# Reshaping a nanobody against a Vibrio AlpA family protein

A tryptophan, set in a helix among charged and hydrophobic neighbors, is the most distinctive residue of this site. The target is an AlpA family phage regulatory protein from Vibrio, possibly just one domain of it, and the binder is a nanobody. Nothing here is measured: every structure and outcome is a computational prediction.

Target sequence: MKLITLLQVKNLTGLSKTSIYKLMRNGCFPLNIKVGSRSSRWVENEVIEWSRIERLLSNFPEITSTQKRVNWGSVKRVFIS

Starting nanobody: QVQLVESGGGLVQAGGSLRLSCAASESTFSTYAMGWFRQAPGPEREFVATIASSGSFTYYRNSVKGRFTISRDNAKNTVYLQMNNMKPEDTAVYYCAAFEFIPDSLDVRYIYWGQGTQVTVSS

Numbering runs sequentially along each chain, not by an antibody scheme. Substitutions are always in the binder. Each design is built on and compared with the current lead, initially the starting nanobody.

## 1. F57R+F101Y

Q: Phe57 in CDR2 rests on the target's Glu49 and Trp50, and Phe101 in CDR3 on its Arg52. What do more polar replacements do?

A: The design comes out behind in the prediction and is dropped. It cannot be placed reliably on the target, and neither substitution can be singled out.

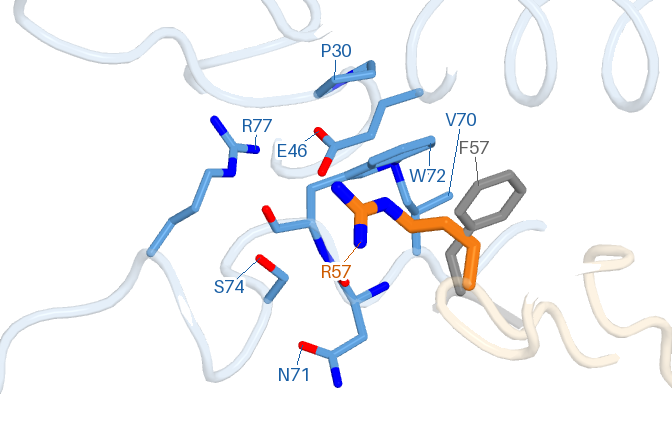
F57R near the target's Pro30, Glu46 and Trp72, with the old side chain gray, the new one orange and target residues blue. Dashes in these pictures mark polar contacts in a single prediction; the text goes by what most predictions agree on, which may be fewer bonds.

## 2. S53R

Q: Ser53 in CDR2 only grazes the target's Glu49. What happens with a long, positive side chain?

A: The substitution is predicted to be beneficial, and this becomes the current lead. Arg53 lies against Glu49, forming a salt bridge and a backbone hydrogen bond, so charge pairing is the likely reason. The binder resettles: Ser54 loses its hydrogen bond to Glu49, while Ala33, Phe47 and Phe57 reach the target's Ile53, Phe60 and Cys28, respectively.

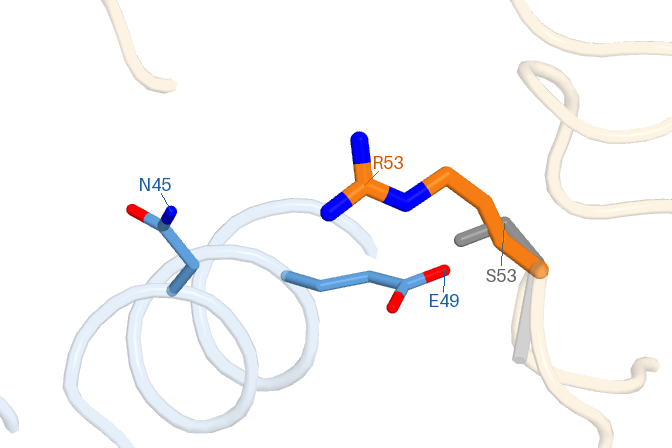
S53R with the target's Asn45 and Glu49.

## 3. F99Y+D104K

Q: In CDR3, Phe99 leans on the target's Leu56, and Asp104 brushes its Arg52. How do an added hydroxyl and a reversed charge fare?

A: The pair scores above the current lead and replaces it. Tyr99 still leans on Leu56, and Lys104 still only brushes Arg52. These contacts do not explain the gain, and neither substitution can take the credit alone.

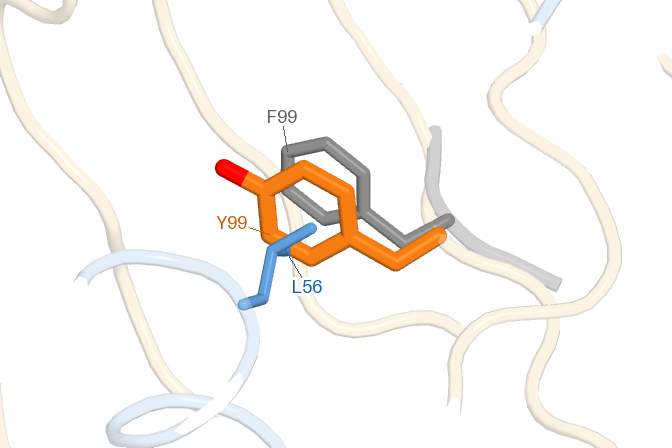
F99Y beside the target's Leu56.

## 4. F57I+Y110R

Q: Phe57 now nestles among the target's Cys28, Phe29, Pro30, Glu49, Trp50 and Ile53, while Tyr110 in CDR3 has no lasting partner. What if both rings go?

A: The result is computed to be strongly unfavorable, so the current lead stays. No dependable binding arrangement emerges. Isoleucine may fill the space around Trp50 poorly, though this design cannot separate the two substitutions.

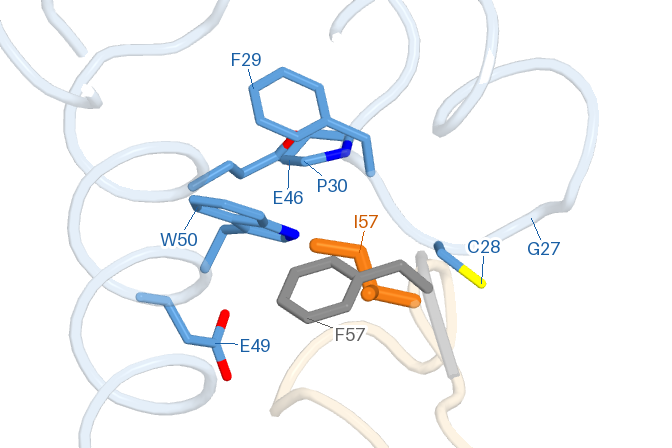
F57I among the target's Cys28, Phe29, Pro30, Glu49 and Trp50.

## 5. R109K

Q: Arg109 in CDR3 makes no persistent contact with the target. Does the kind of positive side chain matter?

A: The swap is predicted to be neutral and is not kept. Lys109 finds no partner either.

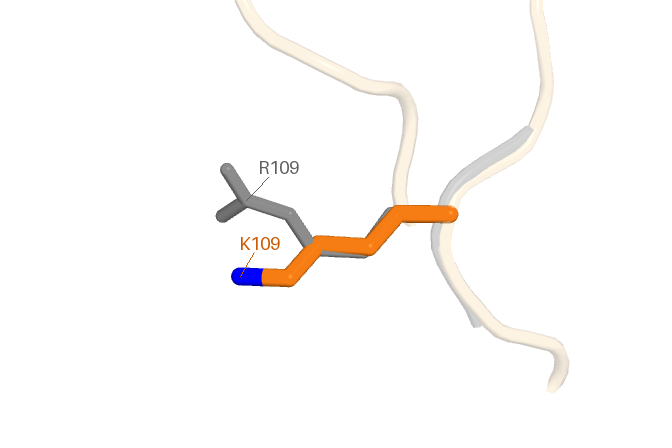
R109K, with no target residue near enough to draw.

## 6. R109S

Q: What if the same unengaged Arg109 loses its charge and most of its length?

A: This design comes out about level in the prediction, leaving the current lead in place. Ser109 also stays clear of the target, and Tyr59 stops resting on the target's Glu54. The charge at 109 appears dispensable.

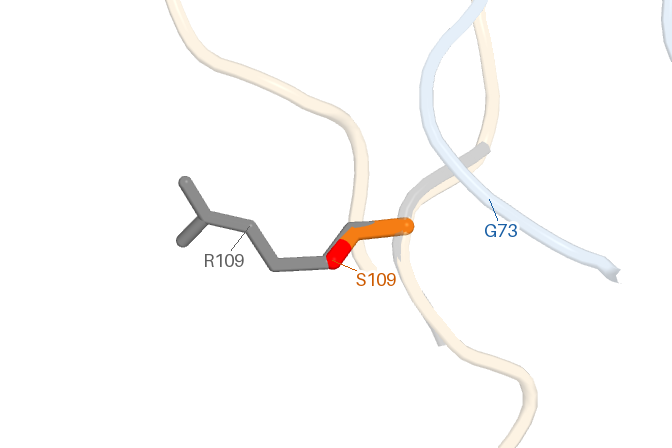
R109S with the target's Gly73.

## 7. A52E

Q: Ala52 in CDR2 lightly touches the target's Glu49 and Ile53. What does a longer, acidic side chain do?

A: It scores far below the current lead and is discarded. Glu52 presses against Glu49, and the like charges probably repel. The binder moves, and Ala33, Phe47 and Phe57 lose the contacts they gained with S53R.

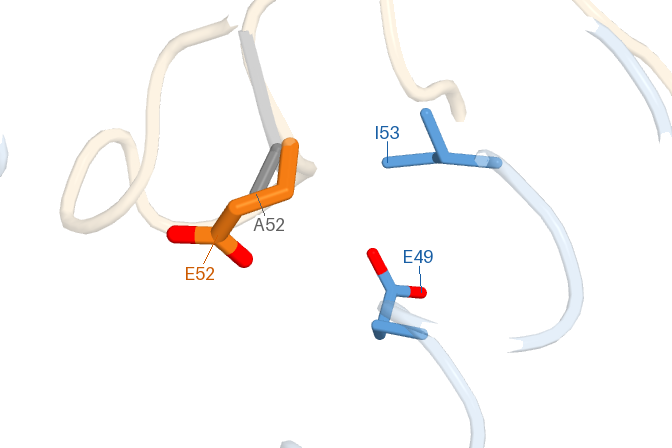
A52E beside the target's Glu49 and Ile53.

## 8. L106W

Q: Leu106 in CDR3 lies across the target's Ser51, Arg52 and Arg55. How does a much larger hydrophobic residue fare?

A: The prediction is essentially unchanged, and leucine stays. Trp106 keeps Ser51 and Arg52 and reaches the target's Leu12 and Ile48, but gives up Arg55. Elsewhere, Thr50 and Phe101 gain contacts while Phe47 and Tyr59 lose some, so gains and losses may cancel.

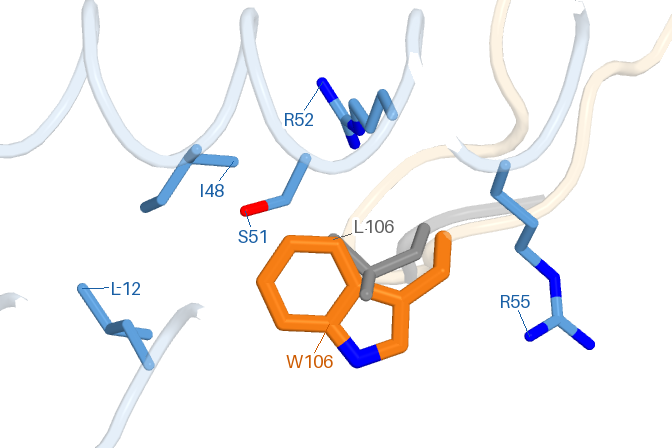
L106W with the target's Leu12, Ile48, Ser51, Arg52 and Arg55.

## 9. F101V

Q: Phe101 rests against the target's Arg52. What does a small, branched side chain do there?

A: Valine is predicted to be strongly deleterious and is rejected. The model no longer settles on a trustworthy complex. A flat ring can lie along an arginine side chain, and valine probably lacks the reach and surface to replace it.

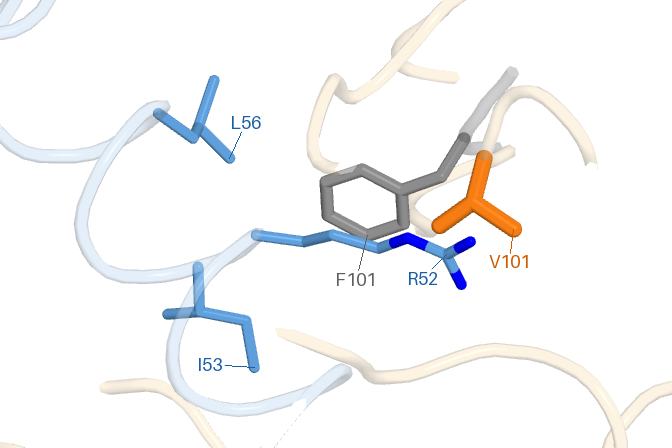
F101V near the target's Arg52, Ile53 and Leu56.

## 10. Y59F

Q: Tyr59 in CDR2 contacts the target's Cys28, Trp50, Ile53, Glu54 and Leu57, with hydrogen bonds to Trp50, Glu54 and the Cys28 backbone. What follows from removing its hydroxyl?

A: The design comes out ahead in the prediction and becomes the current lead. Phe59 gives up Cys28 and the hydrogen bonds but keeps the other packing.

The binder shifts, bringing Phe101 onto the target's Ile53 and Leu56, and Ile111 onto its Phe60. Phe47 leaves Phe60, and Arg61 leaves the target's Glu62. The hydroxyl may have held the binder in a less favorable position, since hydrogen bonds must also repay the cost of shedding water.

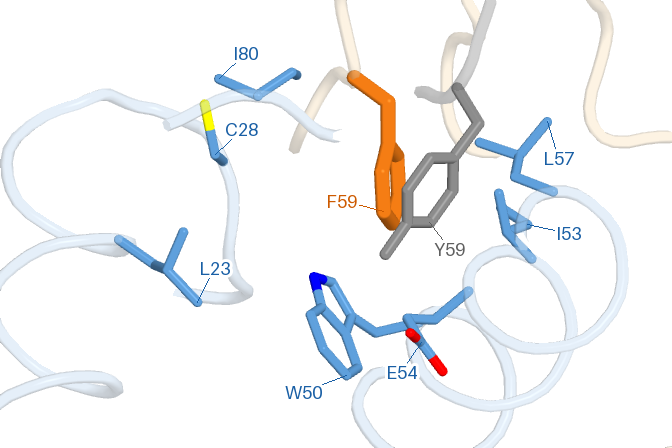
Y59F among the target's Cys28, Trp50, Ile53, Glu54 and Leu57.

## 11. S105Y

Q: Ser105 in CDR3 makes a backbone hydrogen bond with the target's Arg52. What does a large ring do here?

A: The substitution is computed to be strongly unfavorable, and serine remains. With no credible complex to inspect, we can only suppose that tyrosine crowds Arg52 or distorts the loop.

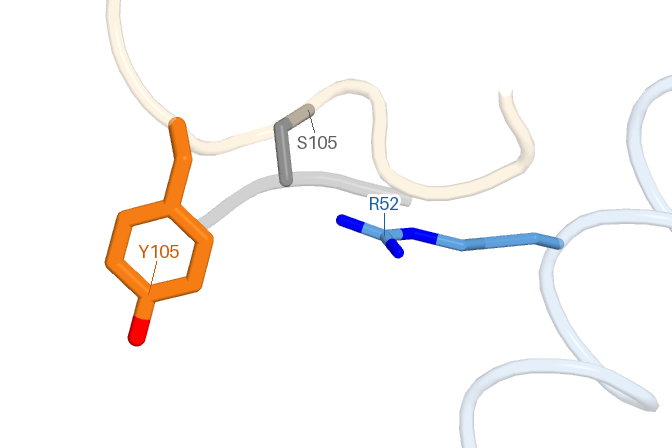
S105Y beside the target's Arg52.

## 12. R109K

Q: Arg109 still has no stable partner. Does lysine behave differently now that Phe59 is present?

A: It scores about the same as the current lead and is not adopted. Lys109 just skims the target's Val78. Thr58 gains a hydrogen bond to the backbone of the target's Gly27, while Ile111 loses Phe60.

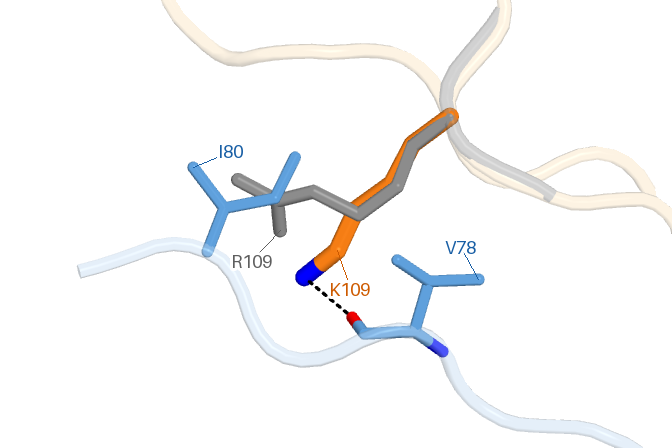
R109K near the target's Val78 and Ile80.

## 13. F101I+Y110K

Q: Phe101 now spans the target's Arg52, Ile53 and Leu56, and Tyr110 remains unengaged. What do isoleucine and lysine do in their places?

A: The pair is predicted to be deleterious and is set aside. Ile101 meets the target's Glu49 and Arg52 but misses Ile53 and Leu56, and Lys110 grazes its Phe79. As the binder moves, Thr58 bonds to Gly27 and Leu106 loses Ser51 and Arg52. Given the valine result, the missing ring at 101 is the likelier cause.

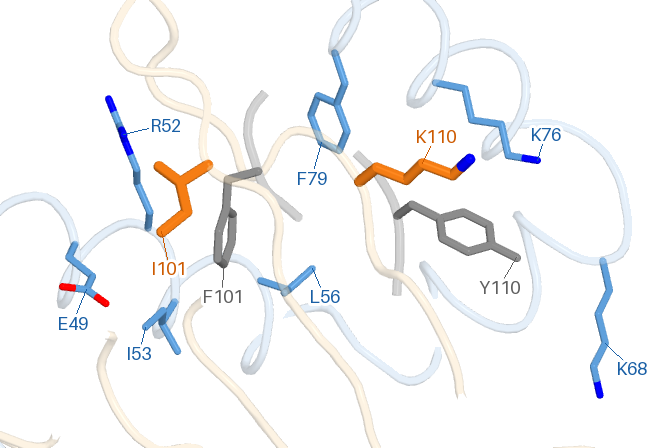
F101I+Y110K with the target's Glu49, Arg52, Ile53, Leu56 and Phe79.

## 14. R109K+Y110R

Q: Neither Arg109 nor Tyr110 holds on to the target. What if both change together?

A: The effect is computed to be neutral, and the current lead stands. The binder repositions, but neither new side chain finds a steady partner.

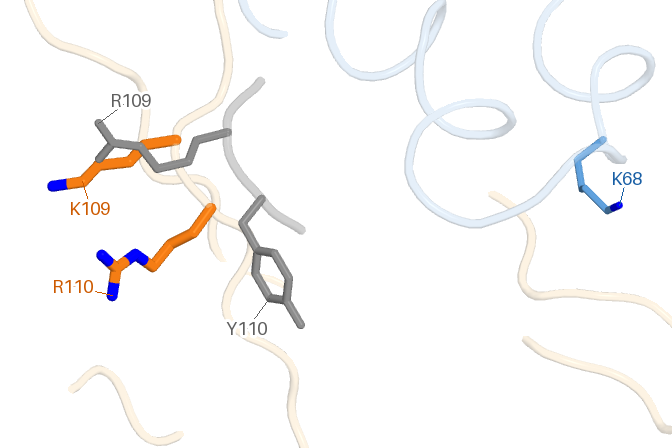
R109K+Y110R with the target's Lys68.

## 15. K104G

Q: Lys104 makes only glancing contact with the target's Arg52. What happens without its side chain?

A: The design roughly ties in the prediction, so lysine stays. The binder shifts, and Gly104 likewise just brushes Arg52. A positive charge here seems unnecessary, although whether removing the original aspartate helped remains unresolved.

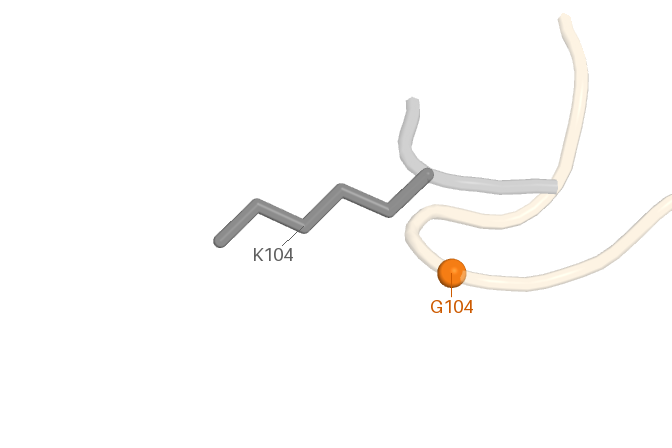
K104G, with no target residue near enough to draw.

## 16. Y99N+L106N

Q: Tyr99 covers the target's Leu56, and Leu106 lies along its Ser51, Arg52 and Arg55. How do small amides fare at both?

A: The design falls far behind in the prediction and is dropped. No reliable placement is found. Asparagine offers little nonpolar surface, which may explain the loss, but either substitution or both could be responsible.

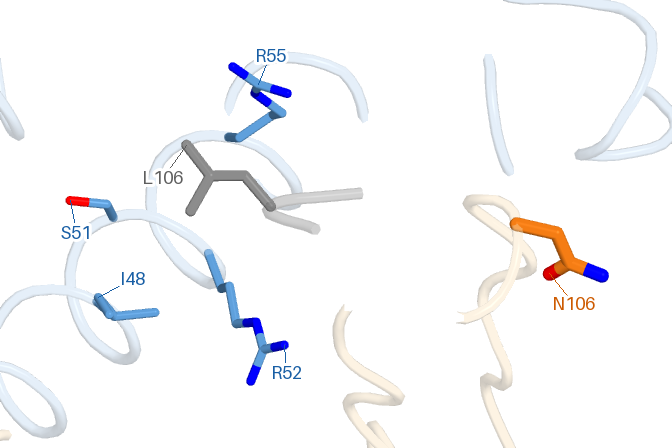
L106N with the target's Ile48, Ser51, Arg52 and Arg55.

## 17. R53G+F101K

Q: Arg53 pairs with the target's Glu49, and Phe101 covers its Arg52, Ile53 and Leu56. What do glycine and lysine bring?

A: Together they score far below the current lead, which is retained. The complex cannot be modelled with confidence. Glycine cannot form the salt bridge, and lysine would put positive charge near Arg52, so both plausibly contribute.

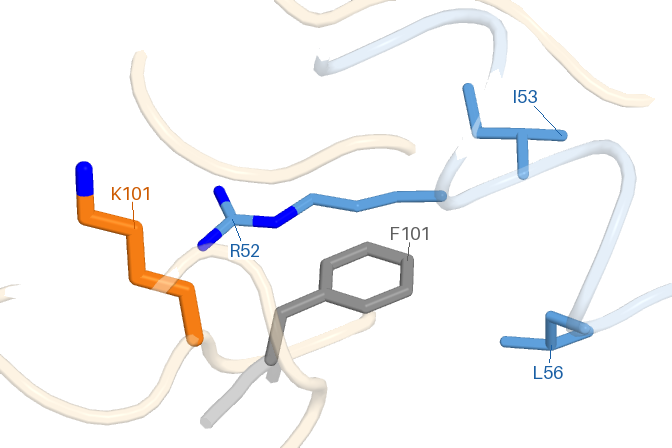
F101K near the target's Arg52, Ile53 and Leu56.

## 18. Y110R

Q: Tyr110 has no lasting target contact. What does arginine do here on its own?

A: It is predicted to be neutral and is not carried forward. Arg110 stays unengaged as the binder shifts. Thr58 bonds to the target's Gly27 and Arg61 pairs with its Glu62, while Phe101 loses Leu56, and Ile111 and Trp113 lose Phe60. This tolerance points to F57I as the problem in design 4, though that used an earlier lead.

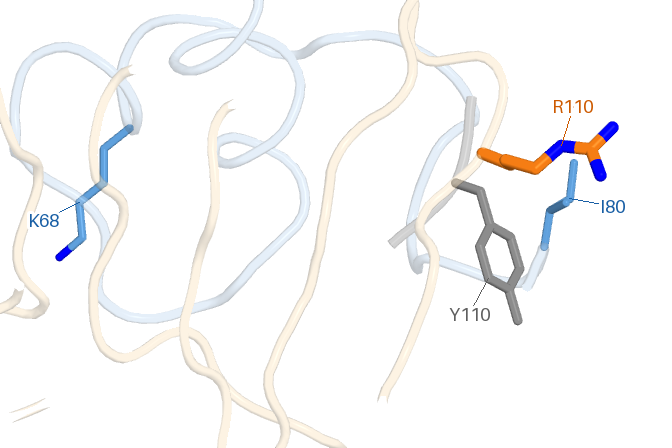
Y110R with the target's Lys68 and Ile80.

## The resulting nanobody

Design 10 is the best overall, carrying S53R+Y59F+F99Y+D104K. It comes out far ahead of the start in the prediction, with a confidently modelled interface.

Final sequence: QVQLVESGGGLVQAGGSLRLSCAASESTFSTYAMGWFRQAPGPEREFVATIARSGSFTFYRNSVKGRFTISRDNAKNTVYLQMNNMKPEDTAVYYCAAYEFIPKSLDVRYIYWGQGTQVTVSS

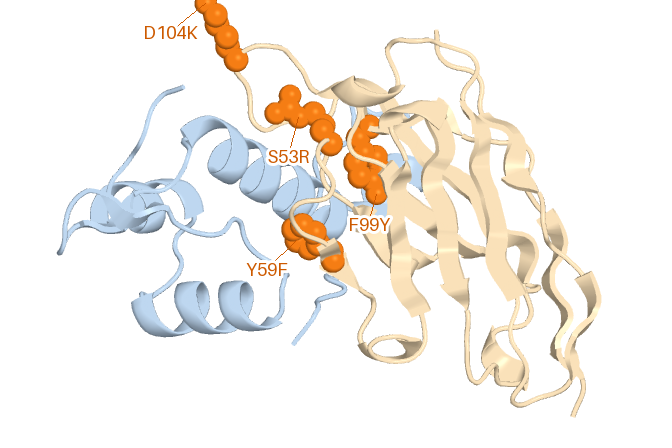
The final complex, with the target pale blue, the binder pale orange and side chains that differ from the start as orange spheres.

## What this target wants

The predictions favor hydrophobic cover along the target's helix, flanked by complementary charges. In CDR2, that means arginine at 53 facing the target's Glu49, and phenylalanines at 57 and 59 around its Trp50. The evidence for 57 comes only from paired substitutions.

In CDR3, they favor phenylalanine at 101 across the target's Arg52, Ile53 and Leu56, an aromatic ring at 99 on Leu56, a small residue at 105, and leucine or tryptophan at 106. The binder's Asp107 pairs with the target's Arg55, and its Phe37, Ile111 and Trp113 cover Phe60, though none of these is tested by substitution.

Binder positions 104, 109 and 110 appear tolerant. The predictions argue against an acid at 52 beside the target's Glu49, a bulky ring at 105, and smaller aliphatic replacements for the ring at 101.